The target was the dinitrogenase iron-molybdenum cofactor biosynthesis domain-containing protein from Thermoproteota.

Target sequence: MIQMLIAVSTTKPGGLGARVSHVFETSPTITFIDSDTMSEVEVVEVKTGFFGSNAVQIVLERGANVLITGMLNPISYSYLAQGGVMVVPGATGLTAEEAVNRFVSGQQVQQVPMPQAPQMPPTMPYPPFMQQPQRTFPIPMMPPFDRERRREMLEYQKWMIEKQLEIMEKQKELLEKQLLRIKKLLEEMED

Starting minibinder: SPEEIARRAARRVRRLIRELEERKGEPSEEKREAVDQARRAIEGGSPDGLWSVEEALLYYLRN

Co-folded model of the target and the binder:
Amino acid sequence: MIQMLIAVSTTKPGGLGARVSHVFETSPTITFIDSDTMSEVEVVEVKTGFFGSNAVQIVLERGANVLITGMLNPISYSYLAQGGVMVVPGATGLTAEEAVNRFVSGQQVQQVPMPQAPQMPPTMPYPPFMQQPQRTFPIPMMPPFDRERRREMLEYQKWMIEKQLEIMEKQKELLEKQLLRIKKLLEEMED
Amino acid sequence: SPEEIARRAARRVRRLIRELEERKGEPSEEKREAVDQARRAIEGGSPDGLWSVEEALLYYLRN
Repeated sequence: MIQMLIAVSTTKPGGLGARVSHVFETSPTITFIDSDTMSEVEVVEVKTGFFGSNAVQIVLERGANVLITGMLNPISYSYLAQGGVMVVPGATGLTAEEAVNRFVSGQQVQQVPMPQAPQMPPTMPYPPFMQQPQRTFPIPMMPPFDRERRREMLEYQKWMIEKQLEIMEKQKELLEKQLLRIKKLLEEMED
Repeated sequence: SPEEIARRAARRVRRLIRELEERKGEPSEEKREAVDQARRAIEGGSPDGLWSVEEALLYYLRN
């Protein structure tokens, strides 16, 4: 069995006995569990802040291999998948301990050789749940958006990119000031 | 604007909460927790939280 750091989105107060929260982005806590010892490593409070929830950041910064949760939106899913996190949705109704136990038990079963019917070519970046052949999750992720929600998501993505650009401009200004200071010091050394 | 998006999403979520609470019978603990998270998402005002709780509430309305 491979040792993994497993993140579980949990209700307050978090920990092994806390329930898996229904919605990842609005979870009050994230509980980190070592898959070998089945022990709680850390419980981190989720904060909503300047760019929404920091839940994705918490999972990525701790280096979790797996996230177990109820539901999450496609934006969060994409960031987690790009960061190499395997997302296991649909665990609402379980405690964190139960959810991890189910995942670990399922992992052992999946080590049995799979049928060779091709599911998808491995050349594409794929969300982990789409690599499960022929199983559909009733609501592990949001369904294809209707037009209004698609427009809202695009507008929100535009806003997020604009904010990132503002941050980059401030970083550039800071670096320009640092560069000017260094150039002045070098000029003073030549005189 | 993100504020306008959040207001529209919150309006949809509040409607779904009312529809769920108008149903006969005692809600399951899972439904109550989903409603609690939805109320917190409304207070937080973030569109990404609101979209996710909206989907959760739609699931419980359909099932």

All structures and mutation effects described here were predicted by computation, and none was measured by experiment.

## Candidate 1: Q37E

When introduced into the starting binder, Q37E had essentially no effect on predicted binding. The starting design could not be placed reliably on the target. In the mutant, E37 in helix 2 lay against target S21 and H22 and hydrogen-bonded to the backbone of H22 and V23. A carboxylate is a natural partner for backbone NH groups, but these contacts brought no clear advantage, and the starting design remained the current lead.

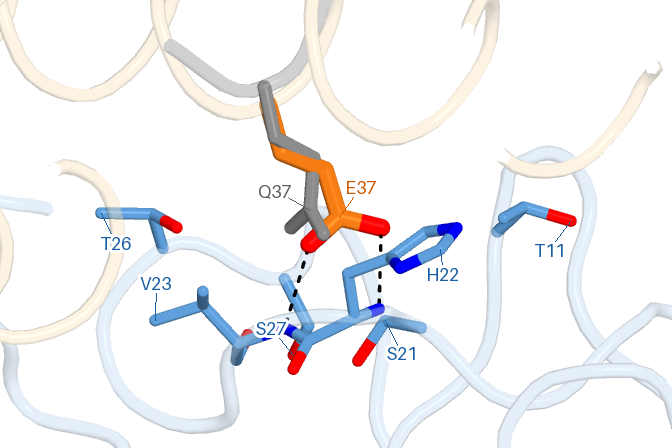
Q37E near target S21, H22 and V23, with the old side chain in gray, the new one in orange and target residues in blue. Here and below, any dashes link polar atoms that lie close in one sampled model; some don't hold up in repeat predictions, and the text doesn't count them.

## Candidate 2: Q37M

Assessed with Q37M, the binder performed much like the current lead in the prediction. A flexible hydrophobic side chain replaced the amide, but neither version had a well-defined position on the target, so there were no contacts to compare. The mutation was not kept.

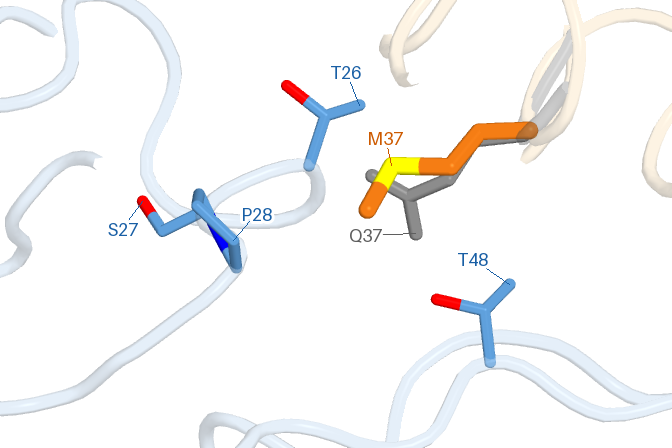
Q37M near target T26, S27, P28 and T48, with the old binder laid onto the new pose.

## Candidate 3: E29D/E55W

According to the structural model, E29D/E55W left binding about the same. The pair shortened an acidic side chain in helix 2 and exchanged another, in helix 3, for a large aromatic ring. The binder's placement stayed uncertain, and neither mutation was retained.

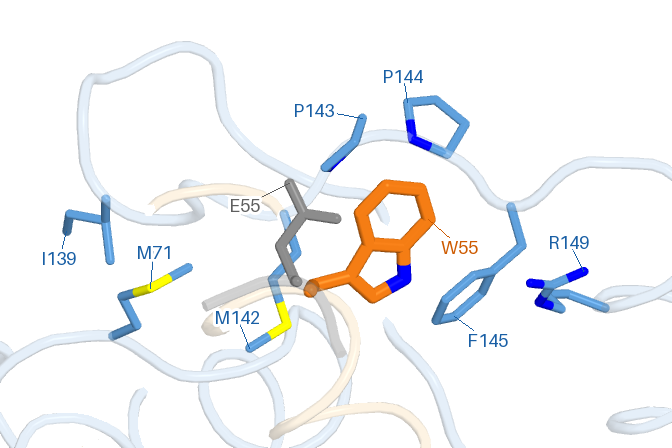
E55W near target M71, M142, P143, F145 and R149.

## Candidate 4: Y60Q

If Y60Q were made, binding would probably be little changed, the model indicated. This helix 3 mutation traded an aromatic ring for a polar amide. With no dependable binding mode before or after, the result said little about what the position needed, and Y60 stayed.

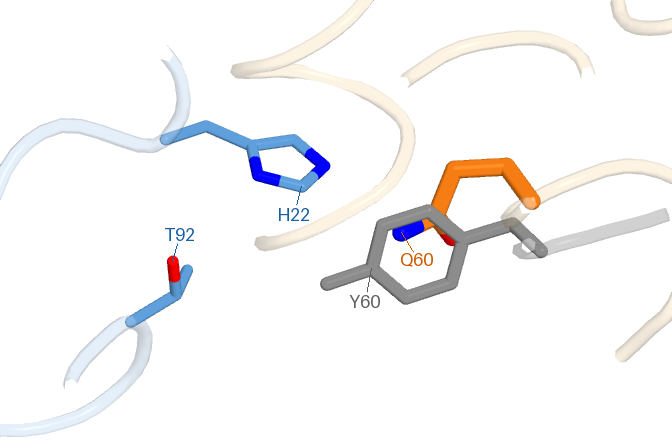
Y60Q near target H22 and T92.

## Candidate 5: S52H

With S52H, the binder was predicted to bind the target less avidly. Histidine takes up much more room than serine at this helix 3 position, but neither complex was modelled reliably enough for contacts to explain the decline. The starting design was still the current lead.

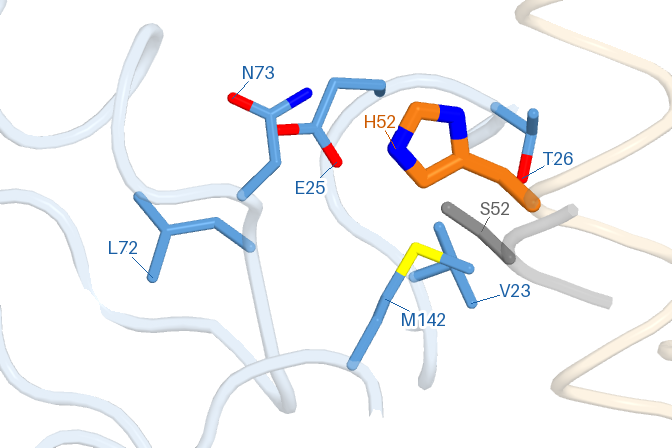
S52H near target V23, E25, T26 and N73.

## Candidate 6: E3V/A56V

Under the E3V/A56V variant, the predicted interaction with the target was favoured. The binder now took up a defined position, with V3 in helix 1 against target F50 and V56 in helix 3 against target H22 and M71. Both mutations added branched hydrophobic surface, which plausibly suited these rings and the methionine, although their separate contributions were unknown. This candidate became the current lead.

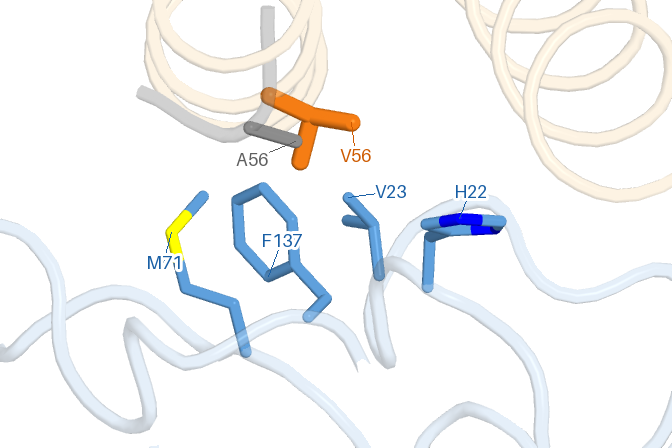
A56V near target H22, V23, M71 and F137.

## Candidate 7: G44M

When added to the new lead, G44M improved predicted binding. In helix 2, G44 had made a backbone-to-backbone hydrogen bond with target F50. M44 instead rested its side chain on target T26 and S53, and binder V3 also lost touch with F50. The extra surface covered by methionine probably outweighed those losses, and its greater helix propensity may have helped too. G44M was carried forward.

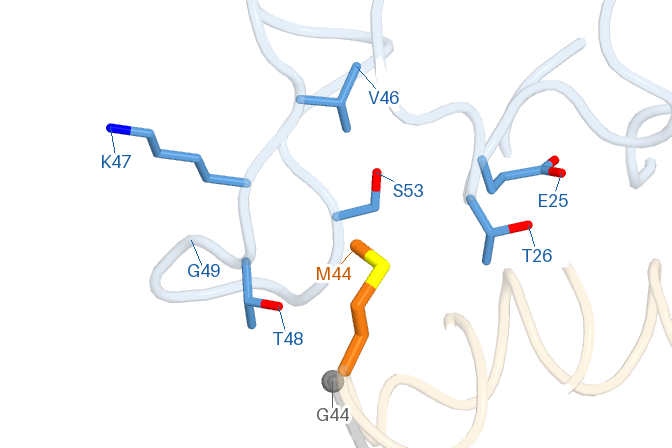
G44M near target T26, T48 and S53.

## Candidate 8: E33D/Q37E

Assessed with E33D/Q37E, the binder outperformed the current lead in the prediction. Binder D33 kept the salt bridge that E33 had made with target R19, while its close side-chain contact moved from R19 to T11. Q37 had hydrogen-bonded to the backbone of target H22, V23 and T26 and to the T26 side chain. E37 kept the H22 and V23 backbone bonds, added a hydrogen bond to the H22 side chain and nestled against S21 and H22.

Elsewhere, binder E43 and M44 reached target T48, while binder E30, A34 and A41 lost contacts with target R19, H22 and T26, respectively. The carboxylate seemed well matched to the donors in this loop, but Q37E alone had been neutral in the starting design, so the gain could have depended on E33D or on the mutations kept in between. Both joined the current lead.

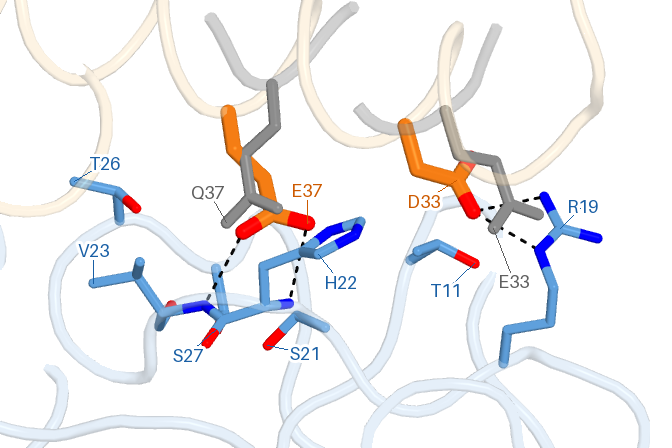
E33D/Q37E near target T11, R19, S21, H22 and V23.

## Candidate 9: E37I/D48L

According to the structural model, E37I/D48L decreased binding sharply. Binder I37 touched target V23 and T26 but could not make the glutamate's hydrogen bonds. In helix 3, D48 had hydrogen-bonded to target N73; L48 did so through its backbone and also leaned on target I75 and Y156. The binder shifted on the target, and its E29 lost a salt bridge with target R19. Leaving the H22 loop without its polar partner was a plausible cause, though the pair could not be separated. Both mutations were dropped.

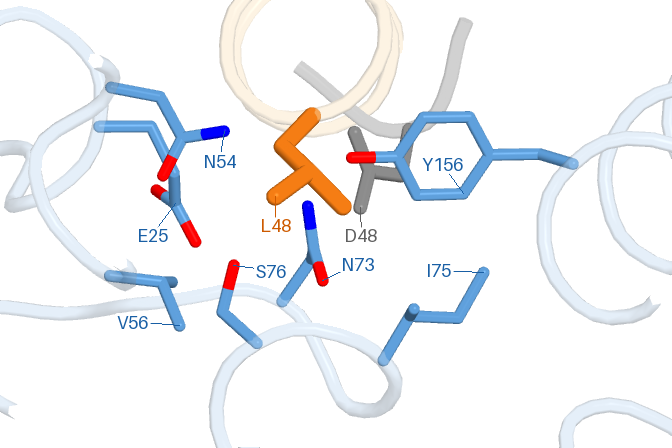
D48L near target N73, I75 and Y156.

## Candidate 10: V56M/Y60F

If V56M/Y60F were made, binding would probably be severely compromised, the model indicated. Binder V56 and Y60 had both rested on target H22, with Y60 also hydrogen-bonding to it. After the change, the binder no longer had a reliable placement. Crowding by the longer methionine, loss of the tyrosine hydroxyl or both could have been responsible. The current lead was unchanged.

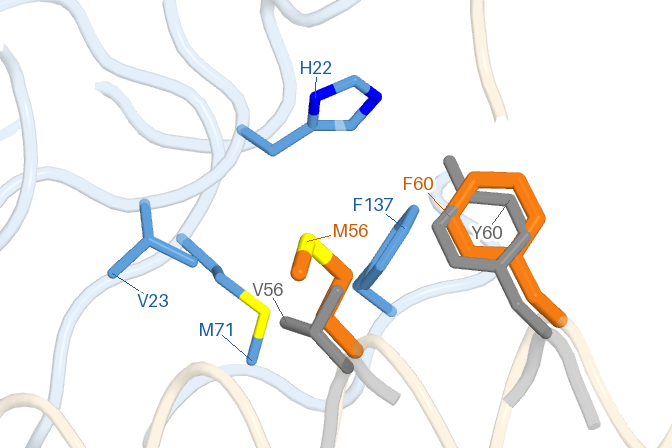
V56M/Y60F near target H22, V23, M71 and F137.

## Candidate 11: D33W/E54R

With D33W/E54R, the binder was expected to bind the target less avidly. Binder W33 spread over target R19, H22 and G93 but gave up the salt bridge to R19. In helix 3, E54 had only grazed target R149, and R54 now placed a positive charge beside it. Binder R12 also lost its salt bridge with target E152. Poorer charge pairing probably outweighed new contacts such as binder W51 on target F145, though neither mutation was tested alone. The pair was not kept.

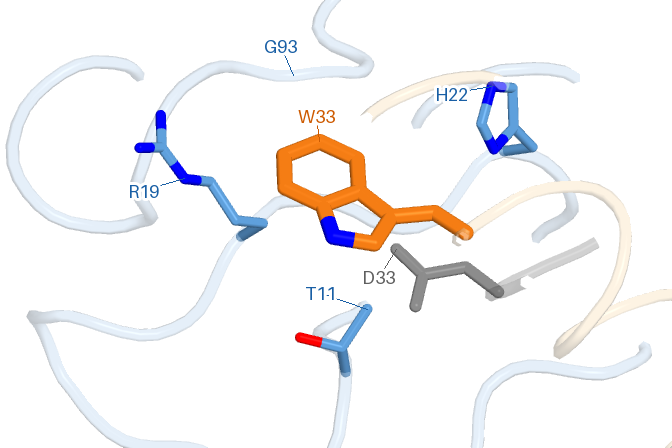
D33W near target R19, H22, T11 and G93.

## Candidate 12: E55I

Under the E55I variant, the modelled interaction with the target was favoured. In helix 3, E55 had formed a salt bridge with target R149, whereas I55 settled among target M71, M142, P143 and F145. Covering this hydrophobic patch was apparently worth more than the ion pair. The gain came even though binder R12 moved near the like-charged target R149 and binder E43 lost its hydrogen bond to target T48. Binder E30 and R40 also picked up contacts with target T136 and S27, respectively. This candidate became the current lead.

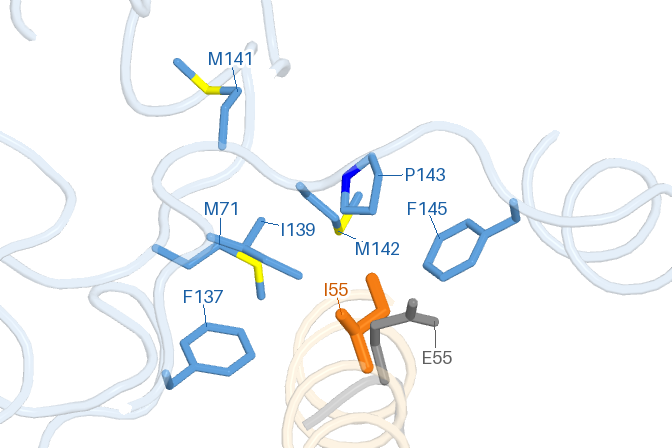
E55I near target M71, M142, P143 and F145.

## Candidate 13: E37D

When introduced into that lead, E37D impaired predicted binding. Binder D37 only brushed target H22, without the glutamate's hydrogen bonds to H22 and V23, and binder R40 lost its hold on target S27. The charge was the same and the side chain just one methylene shorter, which suggested that reaching the loop mattered more than charge alone. E37 was retained.

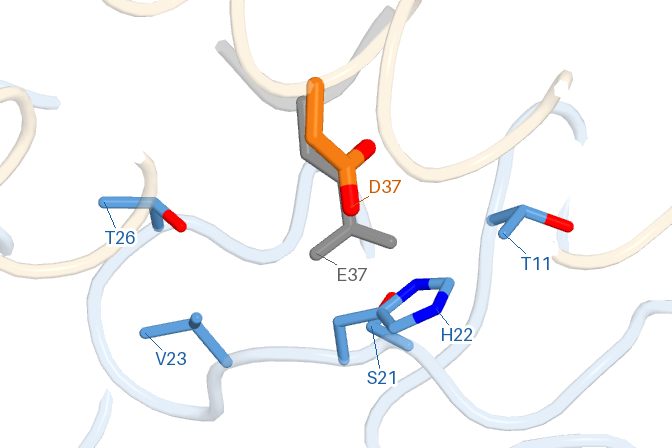
E37D near target S21, H22 and V23.

## Candidate 14: E29A/E37L

Assessed with E29A/E37L, the binder fell far below the current lead in the prediction. Binder A29 lost the salt bridge to target R19 and hardly reached it. L37 lay against target H22, V23 and T26 without hydrogen-bonding to them. As in candidate 9, a large decline accompanied a hydrophobic residue at binder position 37 and loss of the E29 salt bridge, so the cost could not be assigned to either alone. Both mutations were discarded.

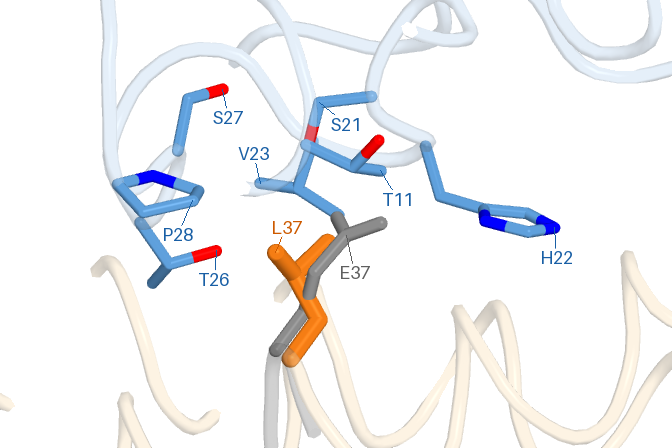
E37L near target S21, H22, V23 and T26.

## Candidate 15: D48F

According to the structural model, D48F left binding essentially unaffected. In the current lead, binder D48 only skimmed target N73. F48 reached target I75 and Y156, while binder Y59 lost some contact with target T136. The added hydrophobic surface gave no net benefit, suggesting a tolerant position, and the mutation was not adopted.

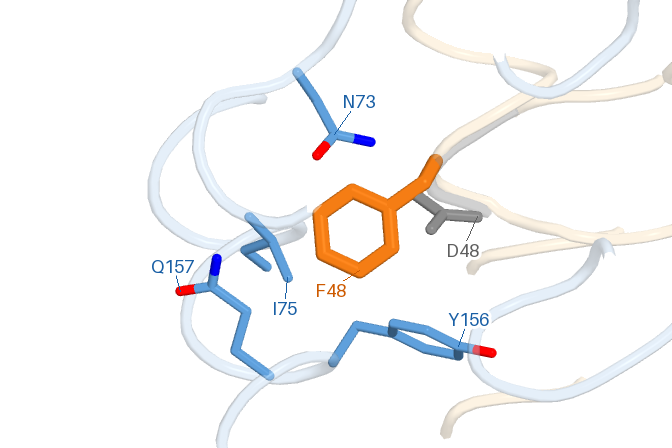
D48F near target N73, I75 and Y156.

## Candidate 16: W51H/I55W

If W51H/I55W were made, binding would probably be compromised, the model indicated. In helix 3, H51 kept the tryptophan's hydrogen bond to target E152 and its contacts with E152 and M153, but no longer reached F145. Binder W55 stayed on target M142, P143 and F145 while losing M71, and binder V56 and Y59 lost contacts with target F137 and T136, respectively. A smaller ring at 51 and a bulkier one at 55 seemed to fit less well, though their effects were not separated. Neither was kept.

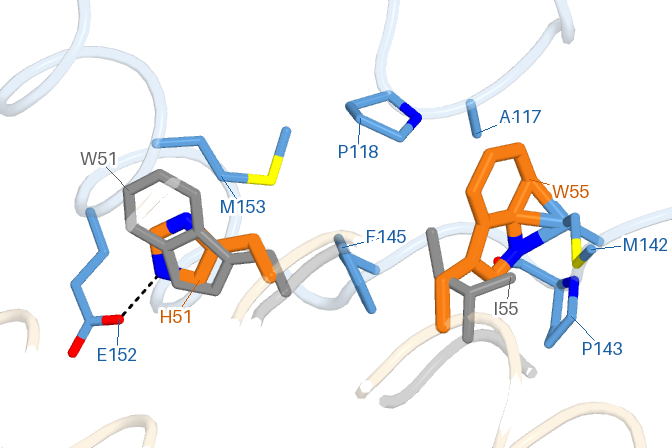
W51H/I55W near target M142, P143, F145, E152 and M153.

## The final design

The best design overall was candidate 12, carrying E3V/E33D/Q37E/G44M/E55I/A56V. It had a confidently modelled interface and was predicted to bind far better than the starting design.

Final sequence: SPVEIARRAARRVRRLIRELEERKGEPSEEKRDAVDEARRAIEMGSPDGLWSVEIVLLYYLRN

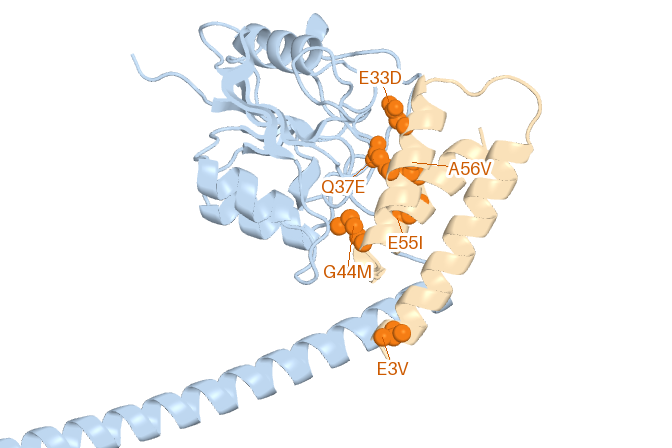
The final complex, with the target in pale blue, the binder in pale orange and side chains that differ from the start as orange spheres.

## What the predictions favoured for this target

Along binder helix 2, the predictions favoured polar side chains of suitable length. E37 hydrogen-bonded to target H22 and the H22/V23 backbone, while E29 and D33 paired with target R19. R40 bonded to the backbone of target T26, S27 and V46. At position 44, methionine was preferred to glycine and ended up against target T26 and T48.

Along helix 3, they favoured close-fitting hydrophobic and aromatic side chains. I55 covered target M71, M142, P143 and F145, beside W51 on target F145, E152 and M153. V56 and Y60 met target H22 and F137, with Y60 hydrogen-bonding to H22, and Y59 lay along target T136 to P138. At the edge, binder E54 paired with target R149, and R8 and R12 of helix 1 paired with target E152. Position 48 tolerated either aspartate or phenylalanine, and V3 made no contact in the final complex.

The clearest change to avoid was shortening binder E37. On the evidence of paired mutations, the predictions also argued against a hydrophobic residue at 37, removing the acids facing target R19, putting arginine at 54, enlarging V56 or I55, shrinking W51 and removing the Y60 hydroxyl.